A phenylalanine on one of the target's helices lies where the strands and second helix of the starting minibinder converge. The target is a GTP cyclohydrolase 1 type 2 homolog from Helicobacter, possibly a single domain of it.

Target sequence: MRVAYFYAVLDGLSPFSLQESWDNSGLNLGSLGSEFERVAISLEATLELAQEVKPKTLILTHHPLFFKPLKNFDPTLYPCNIAQILIQKSCSLIALHTNFDQTHLNAHFASLLGFEGLQAHGFALQGKLESTPLEDLAQQVQERLNPALCAFRAGG

Starting binder: MKKEKKYILFRDDSGYGLVVELEKDDDDGVTVTIRPFSEDEVDEFEDPIDSENYSDTFNEVLFELLQ

Predicted complex (target, then binder):
Amino acid sequence: MRVAYFYAVLDGLSPFSLQESWDNSGLNLGSLGSEFERVAISLEATLELAQEVKPKTLILTHHPLFFKPLKNFDPTLYPCNIAQILIQKSCSLIALHTNFDQTHLNAHFASLLGFEGLQAHGFALQGKLESTPLEDLAQQVQERLNPALCAFRAGG
Amino acid sequence: MKKEKKYILFRDDSGYGLVVELEKDDDDGVTVTIRPFSEDEVDEFEDPIDSENYSDTFNEVLFELLQ
């Protein structure tokens, strides 16, 4: 499958144009004309992930790999150390960052916490809840979001 | 009057994530805000509560969306 096709699908689901002005959501590594054979999902690209992925993997992350403009490519330093490995494996990376927060993650967190009727306010969701002692509400939020963790990395 | 405010952070070792802000207003109602934050903002949050669920949440939402 071509990266351009998958990029277009992602753009339809969560338009990259909605990202914050300082963000770098979108194609961070690789070419739209490249082909891939599998997908990996991770919050971010790490050196461990780069070492573990198979060649021709499209990596989807929340956090961009390249956040600040590079003045040089030093493969001994982050993020170029990760980028070098991924390039050598013919991998691509698309970040779904602040646009994805706006379109999916903010609402999902609201749902997990049982908050209904929140409205968009810039890049945030905001609303009012019934009168509740704030300490009790904070503890309930924490308890809903601290179940036993399963580390999950989708391999395709 | 002091505004009572709580922050719950959903992040991992990357330092990026979402914050849930809970603020008690004058009528005992609670204003909730859910928004992204950067690592540079962490010192601005008074007595934050950290959570370790963020990685699983992104992966789950994106995986289900692509099904």

None of these binders has been made or assayed; all structures and binding effects are computed. Each round alters the running best, initially the starting design. Replaced residues are always the binder's, and the partners they touch are the target's.

## Round 1

Problem: On the binder's strands, Lys6 touches Leu134 and pairs with Glu135, Leu18 meets Phe109, and Ile34 contacts Asn106, Phe109, Ala110 and Leu118. Good or bad for binding: K6I/L18E/I34V?

Solution: Good, by a large predicted margin, and this becomes the running best. Ile6 trades the salt bridge for nonpolar contact with Leu134 and Ala138, a plausible benefit. Glu18 sits near like-charged Asp101 and Val34 loses Phe109 and Leu118, so not every replacement need be helping.

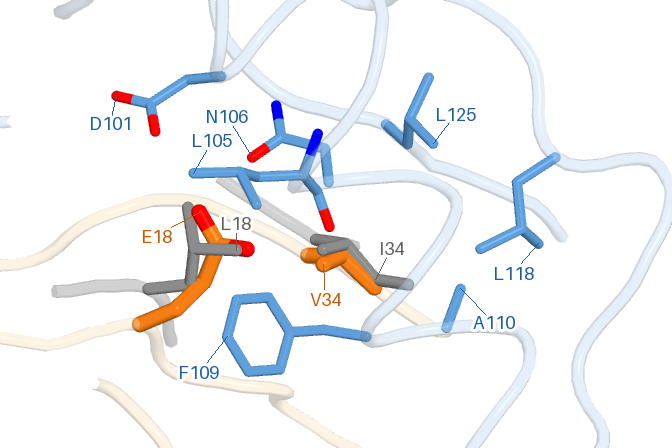
I34V and L18E near target Asp101, Asn106 and Phe109, with old side chains gray, new ones orange and target residues blue. Throughout, dashed lines are the polar contacts of just the one model drawn; the text follows the consensus of the predictions, so the two can differ.

## Round 2

Problem: Phe10, on strand 1, touches Phe109, Leu112, Leu113 and Leu145. Thr31 meets Gln126, Val34 meets Asn106 and Ala110, and helical Tyr54 hydrogen-bonds to His62. Does F10L/T31M/V34I/Y54D favour or disfavour binding?

Solution: It strongly disfavours predicted binding. Met31 and Ile34 extend their reach, but Leu10 loses Leu112 and Leu113, and Asp54 has no lasting partner. Removing both aromatic rings probably leaves hydrophobic surface uncovered.

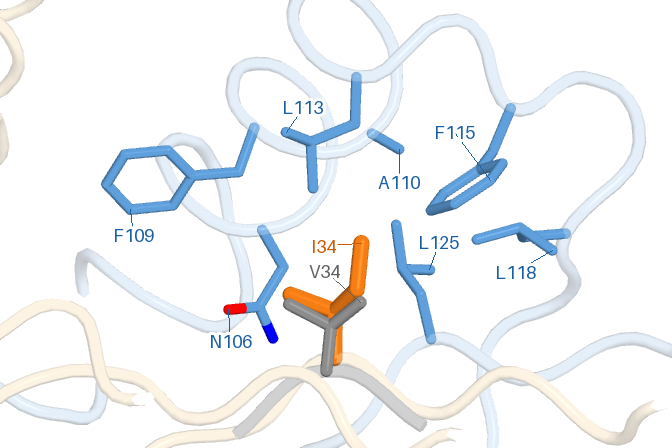
V34I among target Phe109, Ala110 and Leu118.

## Round 3

Problem: Phe10 occupies the same hydrophobic patch, loop residue Asp12 grazes Leu43, and Thr31 meets Gln126. Characterise the effect of F10M/D12M/T31E.

Solution: Unfavourable: modelled binding suffers greatly. Met12 settles against Leu43, but Met10 loses Leu112 and Leu113, and Glu31 only brushes the target. Flexible methionine may substitute poorly for a flat ring.

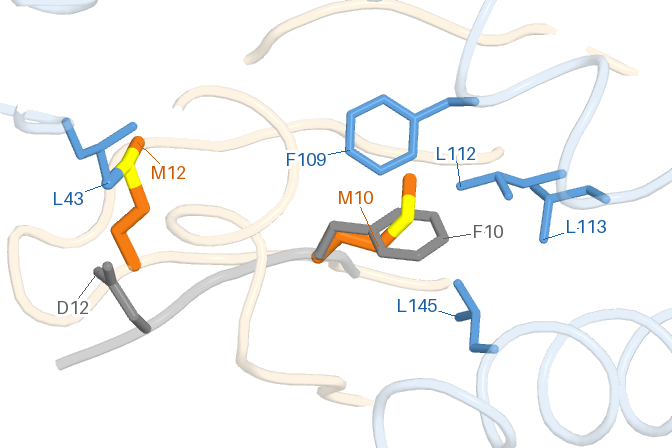
F10M and D12M with target Leu43, Phe109 and Leu145.

## Round 4

Problem: Val34 touches Asn106 and Ala110, while Thr57, on helix 2, meets His108 and Phe109. Would you expect V34I/T57F to help engage the target?

Solution: Yes, it should help, and both replacements carry forward. Ile34 regains Phe109 and Leu118, and Phe57 adds Leu105 and Leu112, probably burying more nonpolar surface. V34I also appeared in round 2, so its separate worth is uncertain.

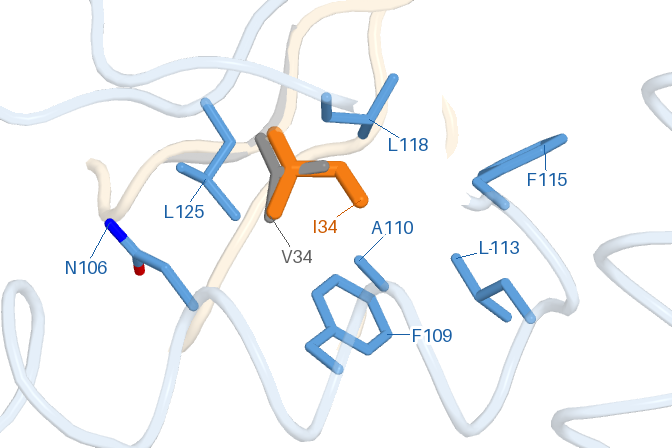
V34I beside target Phe109, Ala110 and Leu118.

## Round 5

Problem: Lys5 grazes Leu134, Asp25 pairs with Lys128, Arg35 touches Ala124, and helical Leu65 meets Leu13, Phe100 and His104. Would K5H/D25T/R35I/L65Q be preferred over the running best?

Solution: No, the running best is predicted to bind better. Ile35 adds Phe123, but Thr25 forfeits the salt bridge. Gln65 hydrogen-bonds to His104 while leaving Leu13 and Phe100, suggesting that a polar amide suits this oily spot poorly.

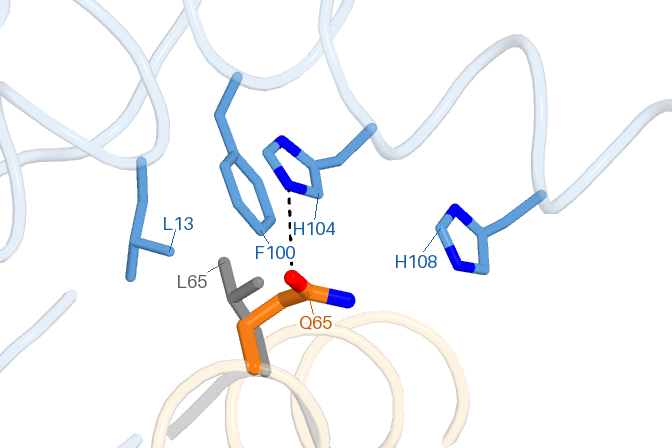
L65Q near target Leu13, Phe100 and His104.

## Round 6

Problem: In a binder loop, Ser14 skims Leu43 and Glu44, and Tyr16 touches His63. Val32 meets Phe115 and Leu129, and Tyr54 meets Leu43. Is S14K/Y16L/V32W/Y54M at least as good as the running best?

Solution: No, it falls far short in the prediction. Lys14 reaches Tyr78, Leu16 adds Phe67, Met54 moves to Phe109 and Leu145, and Trp32 spreads across Leu125 to Leu129. These contacts do not explain the decline, though tryptophan may crowd the paired strands.

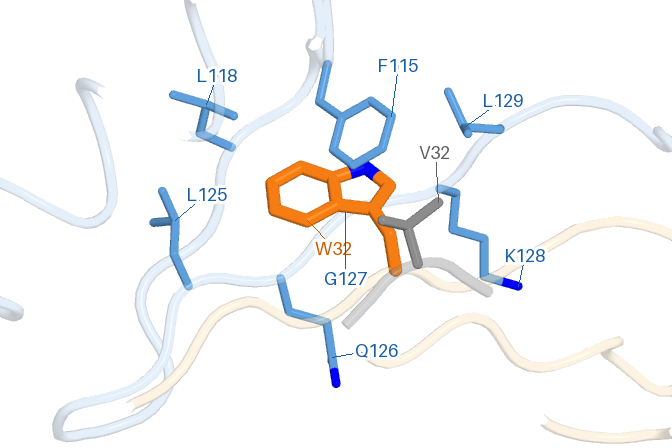
V32W against target Phe115, Leu118 and Leu129.

## Round 7

Problem: Lys24 touches Leu134, and Ile34 meets Phe109, Ala110 and Leu118. At the helix's end, Leu65 contacts Leu13, Phe100 and His104, and Leu66 contacts Phe6. Good or bad: K24P/I34L/L65M/L66S?

Solution: Bad, with a large predicted loss. Pro24, Leu34 and Met65 keep the old partners, and Leu34 adds Leu113 and Phe115, but Ser66 lets go of Phe6. That loss, or proline straining strand 2, could be responsible.

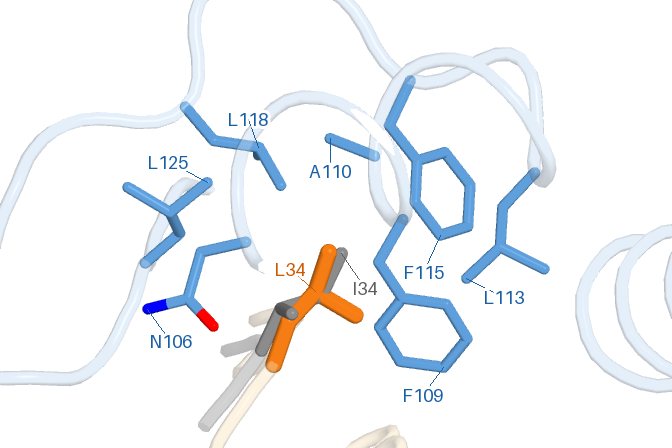
I34L among target Phe109, Leu113 and Phe115.

## Round 8

Problem: Phe10 now touches Phe109 and Leu145, and Ser14 skims Leu43 and Glu44. Comment on whether F10I/S14K favours or disfavours binding.

Solution: It heavily disfavours computed binding. Ile10 keeps both partners and Lys14 forms a salt bridge with Glu44, so their contacts offer no explanation. Ring shape may matter at position 10, although S14K also featured in round 6.

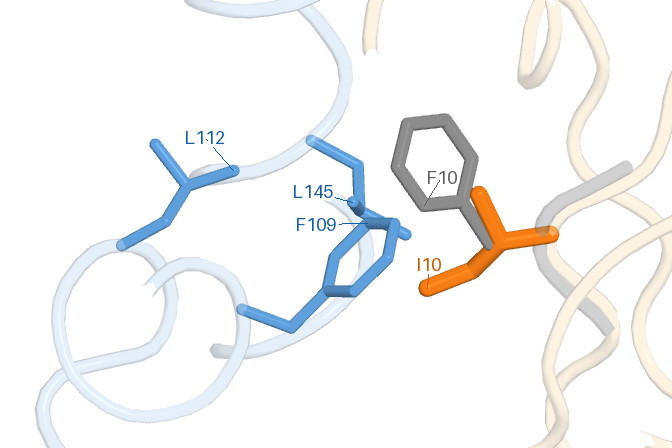
F10I with target Phe109, Leu112 and Leu145.

## Round 9

Problem: Asp12 grazes Leu43. Phe58, on helix 2, fills a pocket of Ile41, Ser42, Leu43, Thr61, His62, Phe100 and Leu105. Characterise the effect of D12P/F58I.

Solution: Unfavourable: predicted binding drops sharply. Pro12 touches Leu43 and His63, but Ile58 retains only Leu43, His62 and Leu105. Isoleucine is probably too short to fill the pocket.

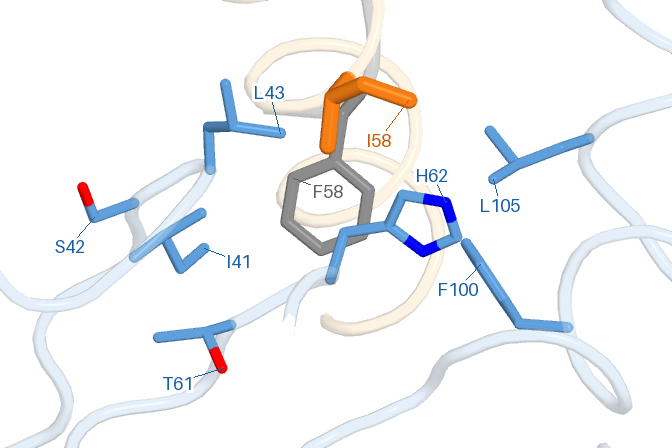
F58I amid target Ile41, Leu43, His62 and Phe100.

## Round 10

Problem: Ile8 touches Ala138 and Val141, Asp25 pairs with Lys128, Phe57 covers Leu105, His108, Phe109 and Leu112, and Phe58 fills its pocket. Would you expect I8T/D25R/F57Q/F58L to help?

Solution: No, it should severely hinder engagement. Thr8 loses its partners, Arg25 faces like-charged Lys128, Gln57 keeps only Leu112, and Leu58 only Leu43 and Leu105. Lost hydrophobic burial and charge repulsion may both contribute.

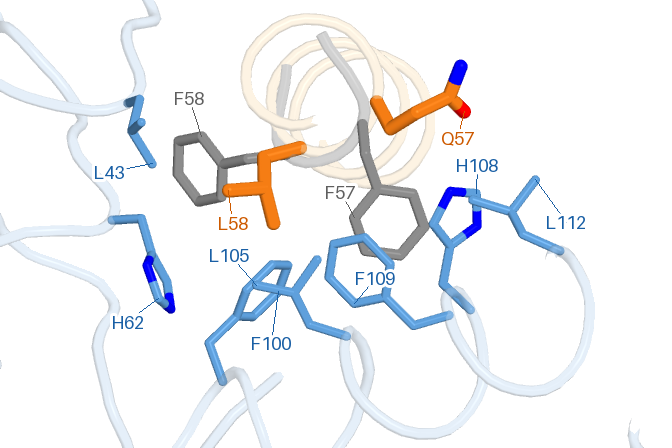
F58L and F57Q near target Leu43, Leu105 and Leu112.

## Round 11

Problem: Ile49, on strand 4, touches Gln142, and helical Leu62 meets Ile41, Leu60, Leu96 and Phe100. Would I49P/L62I be preferred over the running best?

Solution: No, the running best is modelled to bind much better. Pro49 shifts to Leu149, and Ile62 loses Leu60 and Leu96. Branching near the backbone may shorten isoleucine's reach, while proline may distort the strand.

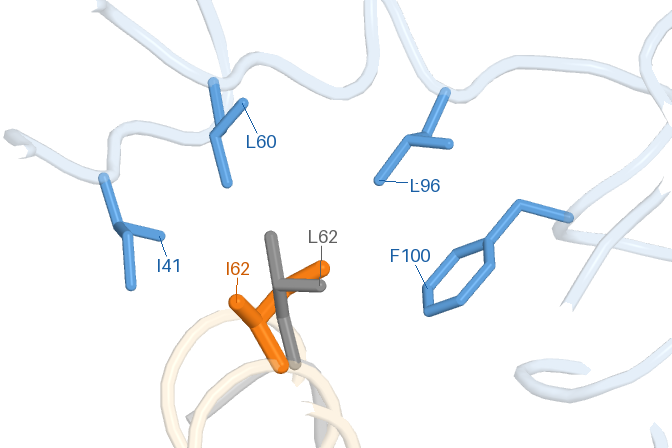
L62I beside target Ile41, Leu60, Leu96 and Phe100.

## Round 12

Problem: Phe10 touches Phe109 and Leu145, Glu18 touches Phe109, Ser55 meets Leu43, and Phe58 fills its pocket. Does F10L/E18I/S55I/F58I match or surpass the running best?

Solution: No, predicted binding falls well short. Ile18 adds Leu105 and Ile55 keeps Leu43, but Leu10 loses Leu145 and Ile58 again misses Ile41 and Phe100. Extra aliphatic groups nearby apparently cannot compensate for the missing rings.

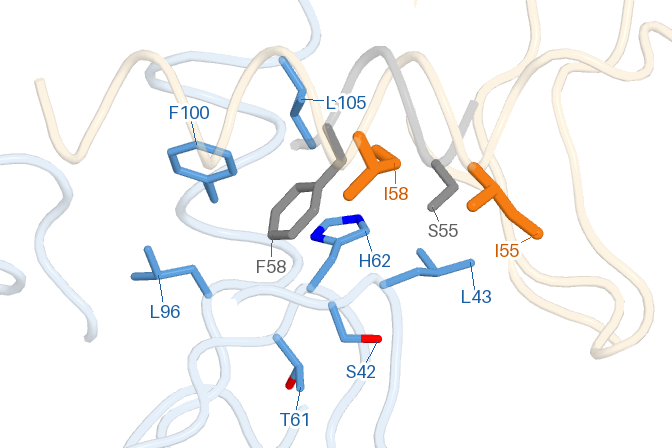
F58I and S55I with target Leu43, His62 and Leu105.

## Round 13

Problem: Phe10 touches Phe109 and Leu145, Gly29 on strand 3 skims Lys128, Ser51 meets Leu145, and Leu65 contacts Leu13, Phe100 and His104. Good or bad: F10Y/G29E/S51N/L65V?

Solution: Good: predicted binding improves, making this the running best. Tyr10 and Val65 preserve the old contacts. Glu29 pairs with Lys128, as the binder's Asp25 gives up that salt bridge, and Asn51 hydrogen-bonds to Gln142 and Asn146. Adding polar bonds while preserving hydrophobic packing may explain the gain.

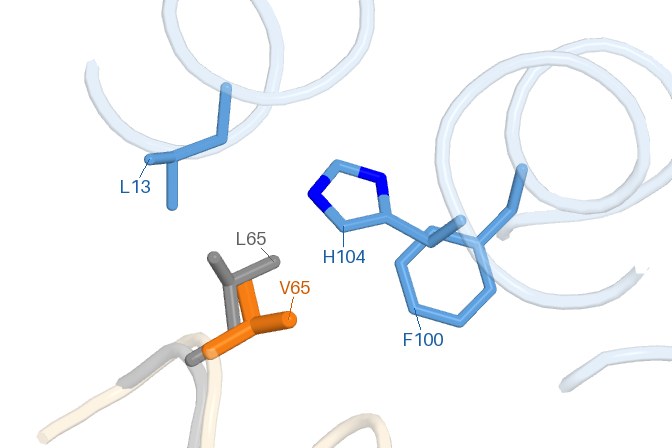
L65V against target Leu13, Phe100 and His104.

## Round 14

Problem: Glu4 and Lys24 touch Leu134, and Lys24 also hydrogen-bonds to Thr132's backbone. Leu22, on strand 2, meets Leu134, Leu137 and Ala138, while Phe58 fills its pocket. Does E4W/L22Y/K24M/F58V favour or disfavour binding?

Solution: It greatly disfavours modelled binding. Trp4 keeps Leu134, but Tyr22 retains only Leu137, Met24 loses the hydrogen bond, and Val58 misses Ile41 and Phe100. An underfilled pocket is again a likely contributor.

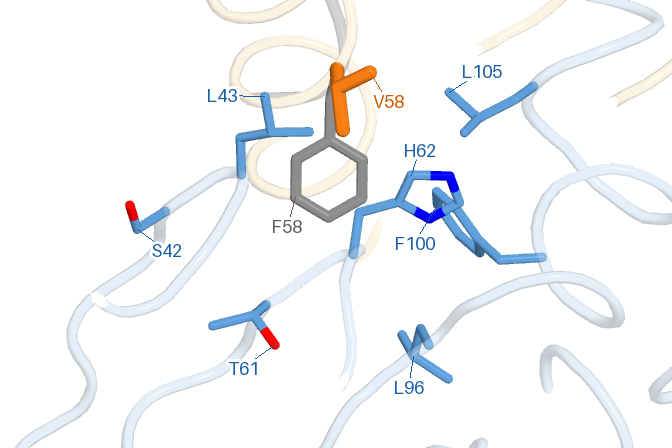
F58V near target Leu43, His62 and Phe100.

## Round 15

Problem: On strand 1, Glu4 touches Leu134, and Tyr10 touches Phe109 and Leu145. Characterise the effect of E4Q/Y10I.

Solution: Unfavourable: expected binding suffers badly. Gln4 loosens from Leu134, while Ile10 keeps both partners. Such modest contact changes explain little, but every nonaromatic residue tried at position 10 accompanies a large loss, suggesting a ring is needed.

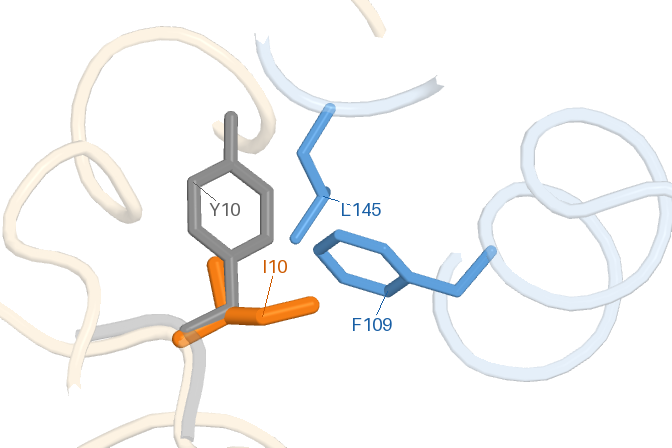
Y10I beside target Phe109 and Leu145.

## Round 16

Problem: Leu22 touches Leu134, Leu137 and Ala138, Arg35 meets Phe123 and Ala124, Ile49 meets Gln142, and Ser55 meets Leu43. Would you expect L22K/R35M/I49F/S55Y to help?

Solution: No, it should hinder engagement greatly. The binder shifts position: Lys22 has no stable partner, Met35 keeps only Ala124, and Phe49 and Tyr55 turn toward Leu149. A charge facing hydrophobic surface, or the added bulk, may displace it.

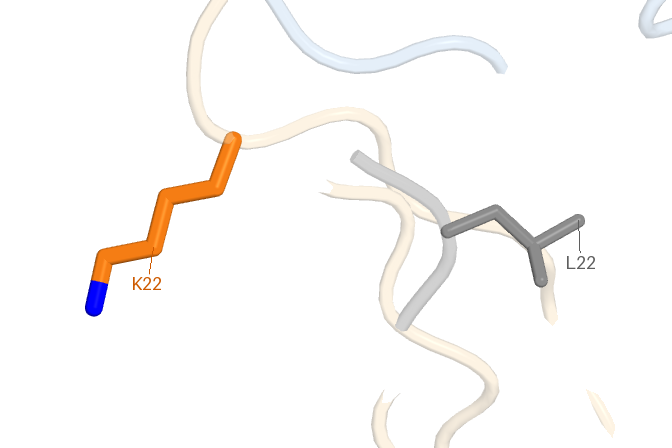
L22K with the old binder overlaid on the new pose and no target residue close enough to draw.

## Round 17

Problem: Asp12 touches Leu43 near like-charged Glu44, Leu22 meets Leu134, Leu137 and Ala138, Pro36 meets Asp101 and Phe123, and Asn59 meets Ile41. Would D12N/L22K/P36Q/N59K be preferred over the running best?

Solution: No, the running best has a large predicted advantage. Asn12 removes the repulsion, Gln36 hydrogen-bonds to His62 and Asp101, and Lys59 adds Ser42. Lys22, however, loses Ala138 and lies against leucines, where its charge is probably costly.

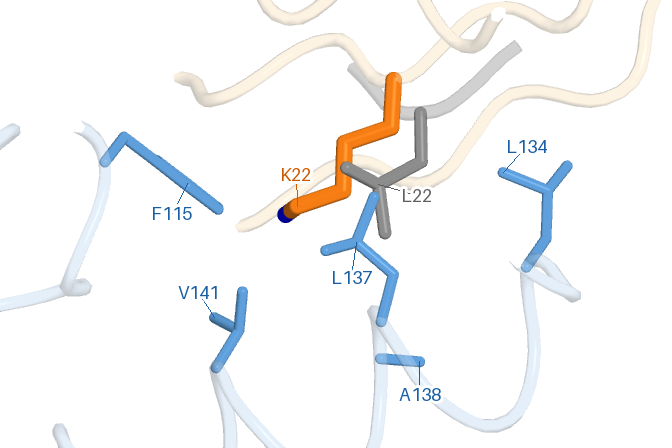
L22K near target Leu134, Leu137 and Ala138.

## Round 18

Problem: Ile49 touches Gln142, and loop residue Asn53 has no lasting target contact. Is I49Y/N53G at least as good as the running best?

Solution: Yes, it roughly matches it in predicted binding, but is not carried forward. Tyr49 keeps Gln142 and adds Ala138, while Gly53 remains unengaged. Both positions seem peripheral enough to tolerate these replacements.

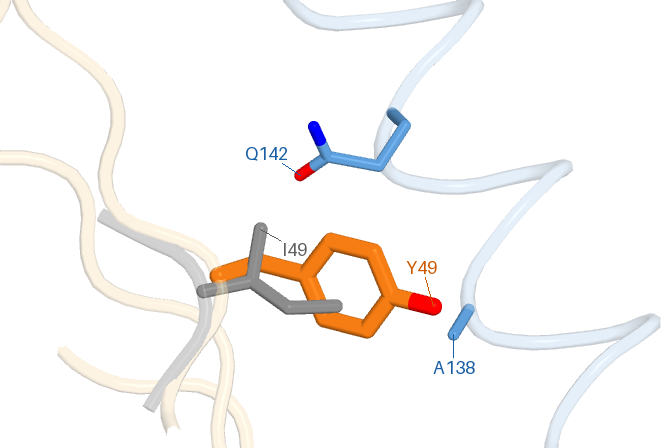
I49Y with target Ala138 and Gln142.

## Round 19

Problem: Thr33, on strand 3, hydrogen-bonds to Gln126. Ile49 touches Gln142, Tyr54 touches Leu43, and Phe63 grazes Ile41. Good or bad: T33W/I49D/Y54I/F63V?

Solution: Bad, by a wide computed margin. Val63 still grazes Ile41, but Trp33 rests on Gln126 without the hydrogen bond, and Asp49 and Ile54 disengage. These losses probably add up.

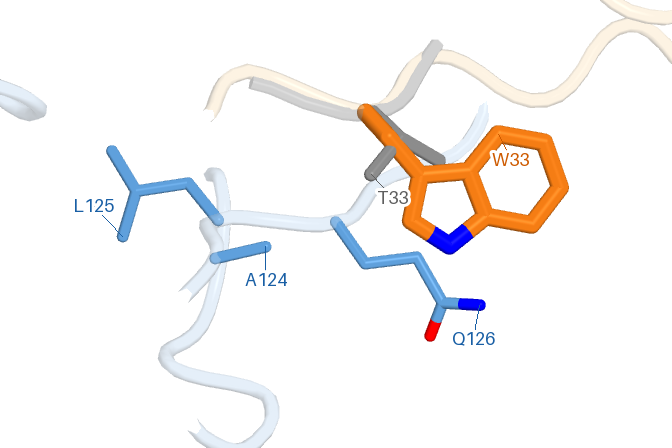
T33W beside target Ala124, Leu125 and Gln126.

## What this target favours

The overall best comes from round 13, carries the replacements of rounds 1 and 4 too, and is predicted to bind far better than the starting design.

Final binder: MKKEKIYILYRDDSGYGEVVELEKDDDDEVTVTIRPFSEDEVDEFEDPIDNENYSDFFNEVLFEVLQ

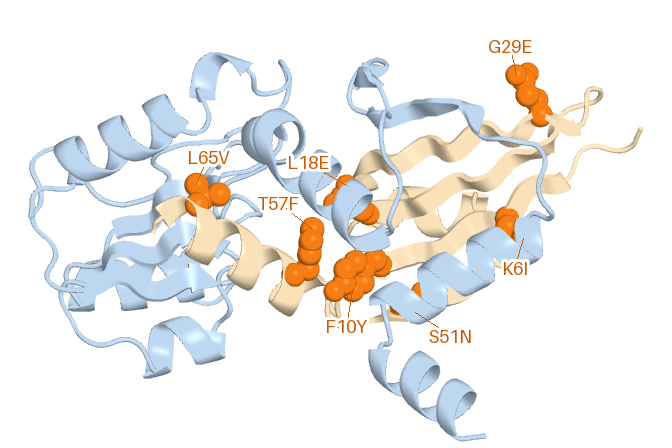
The final complex, with the target pale blue, the binder pale orange and side chains differing from the start as orange spheres.

Because replacements always come in groups, preferences at single positions are inferences. The predictions favour a binder strand whose Val30, Val32 and Ile34 pair backbones with target Leu129, Gly127 and Leu125. Alongside it, they favour aromatic binder residues: Phe58 in the pocket bounded by target Ile41, Leu43 and Phe100, Phe57 over target Leu105 and Leu112, and phenylalanine or tyrosine at 10 against target Phe109 and Leu145.

Aliphatic binder residues suit the remaining hydrophobic surface: Ile6, Ile8 and Leu22 along the target's Leu134 to Val141 helix, and Leu62, Val65 and Leu66 in the region around target Phe100 and Phe6. At the rim, the models favour an acidic group near target Lys128 and hydrogen-bonding partners for target Gln126, Gln142 and Asn146.

The predictions argue against removing the rings at binder positions 10, 54 or 58, placing lysine at 22, making 65 or 66 polar, or introducing proline into the strands.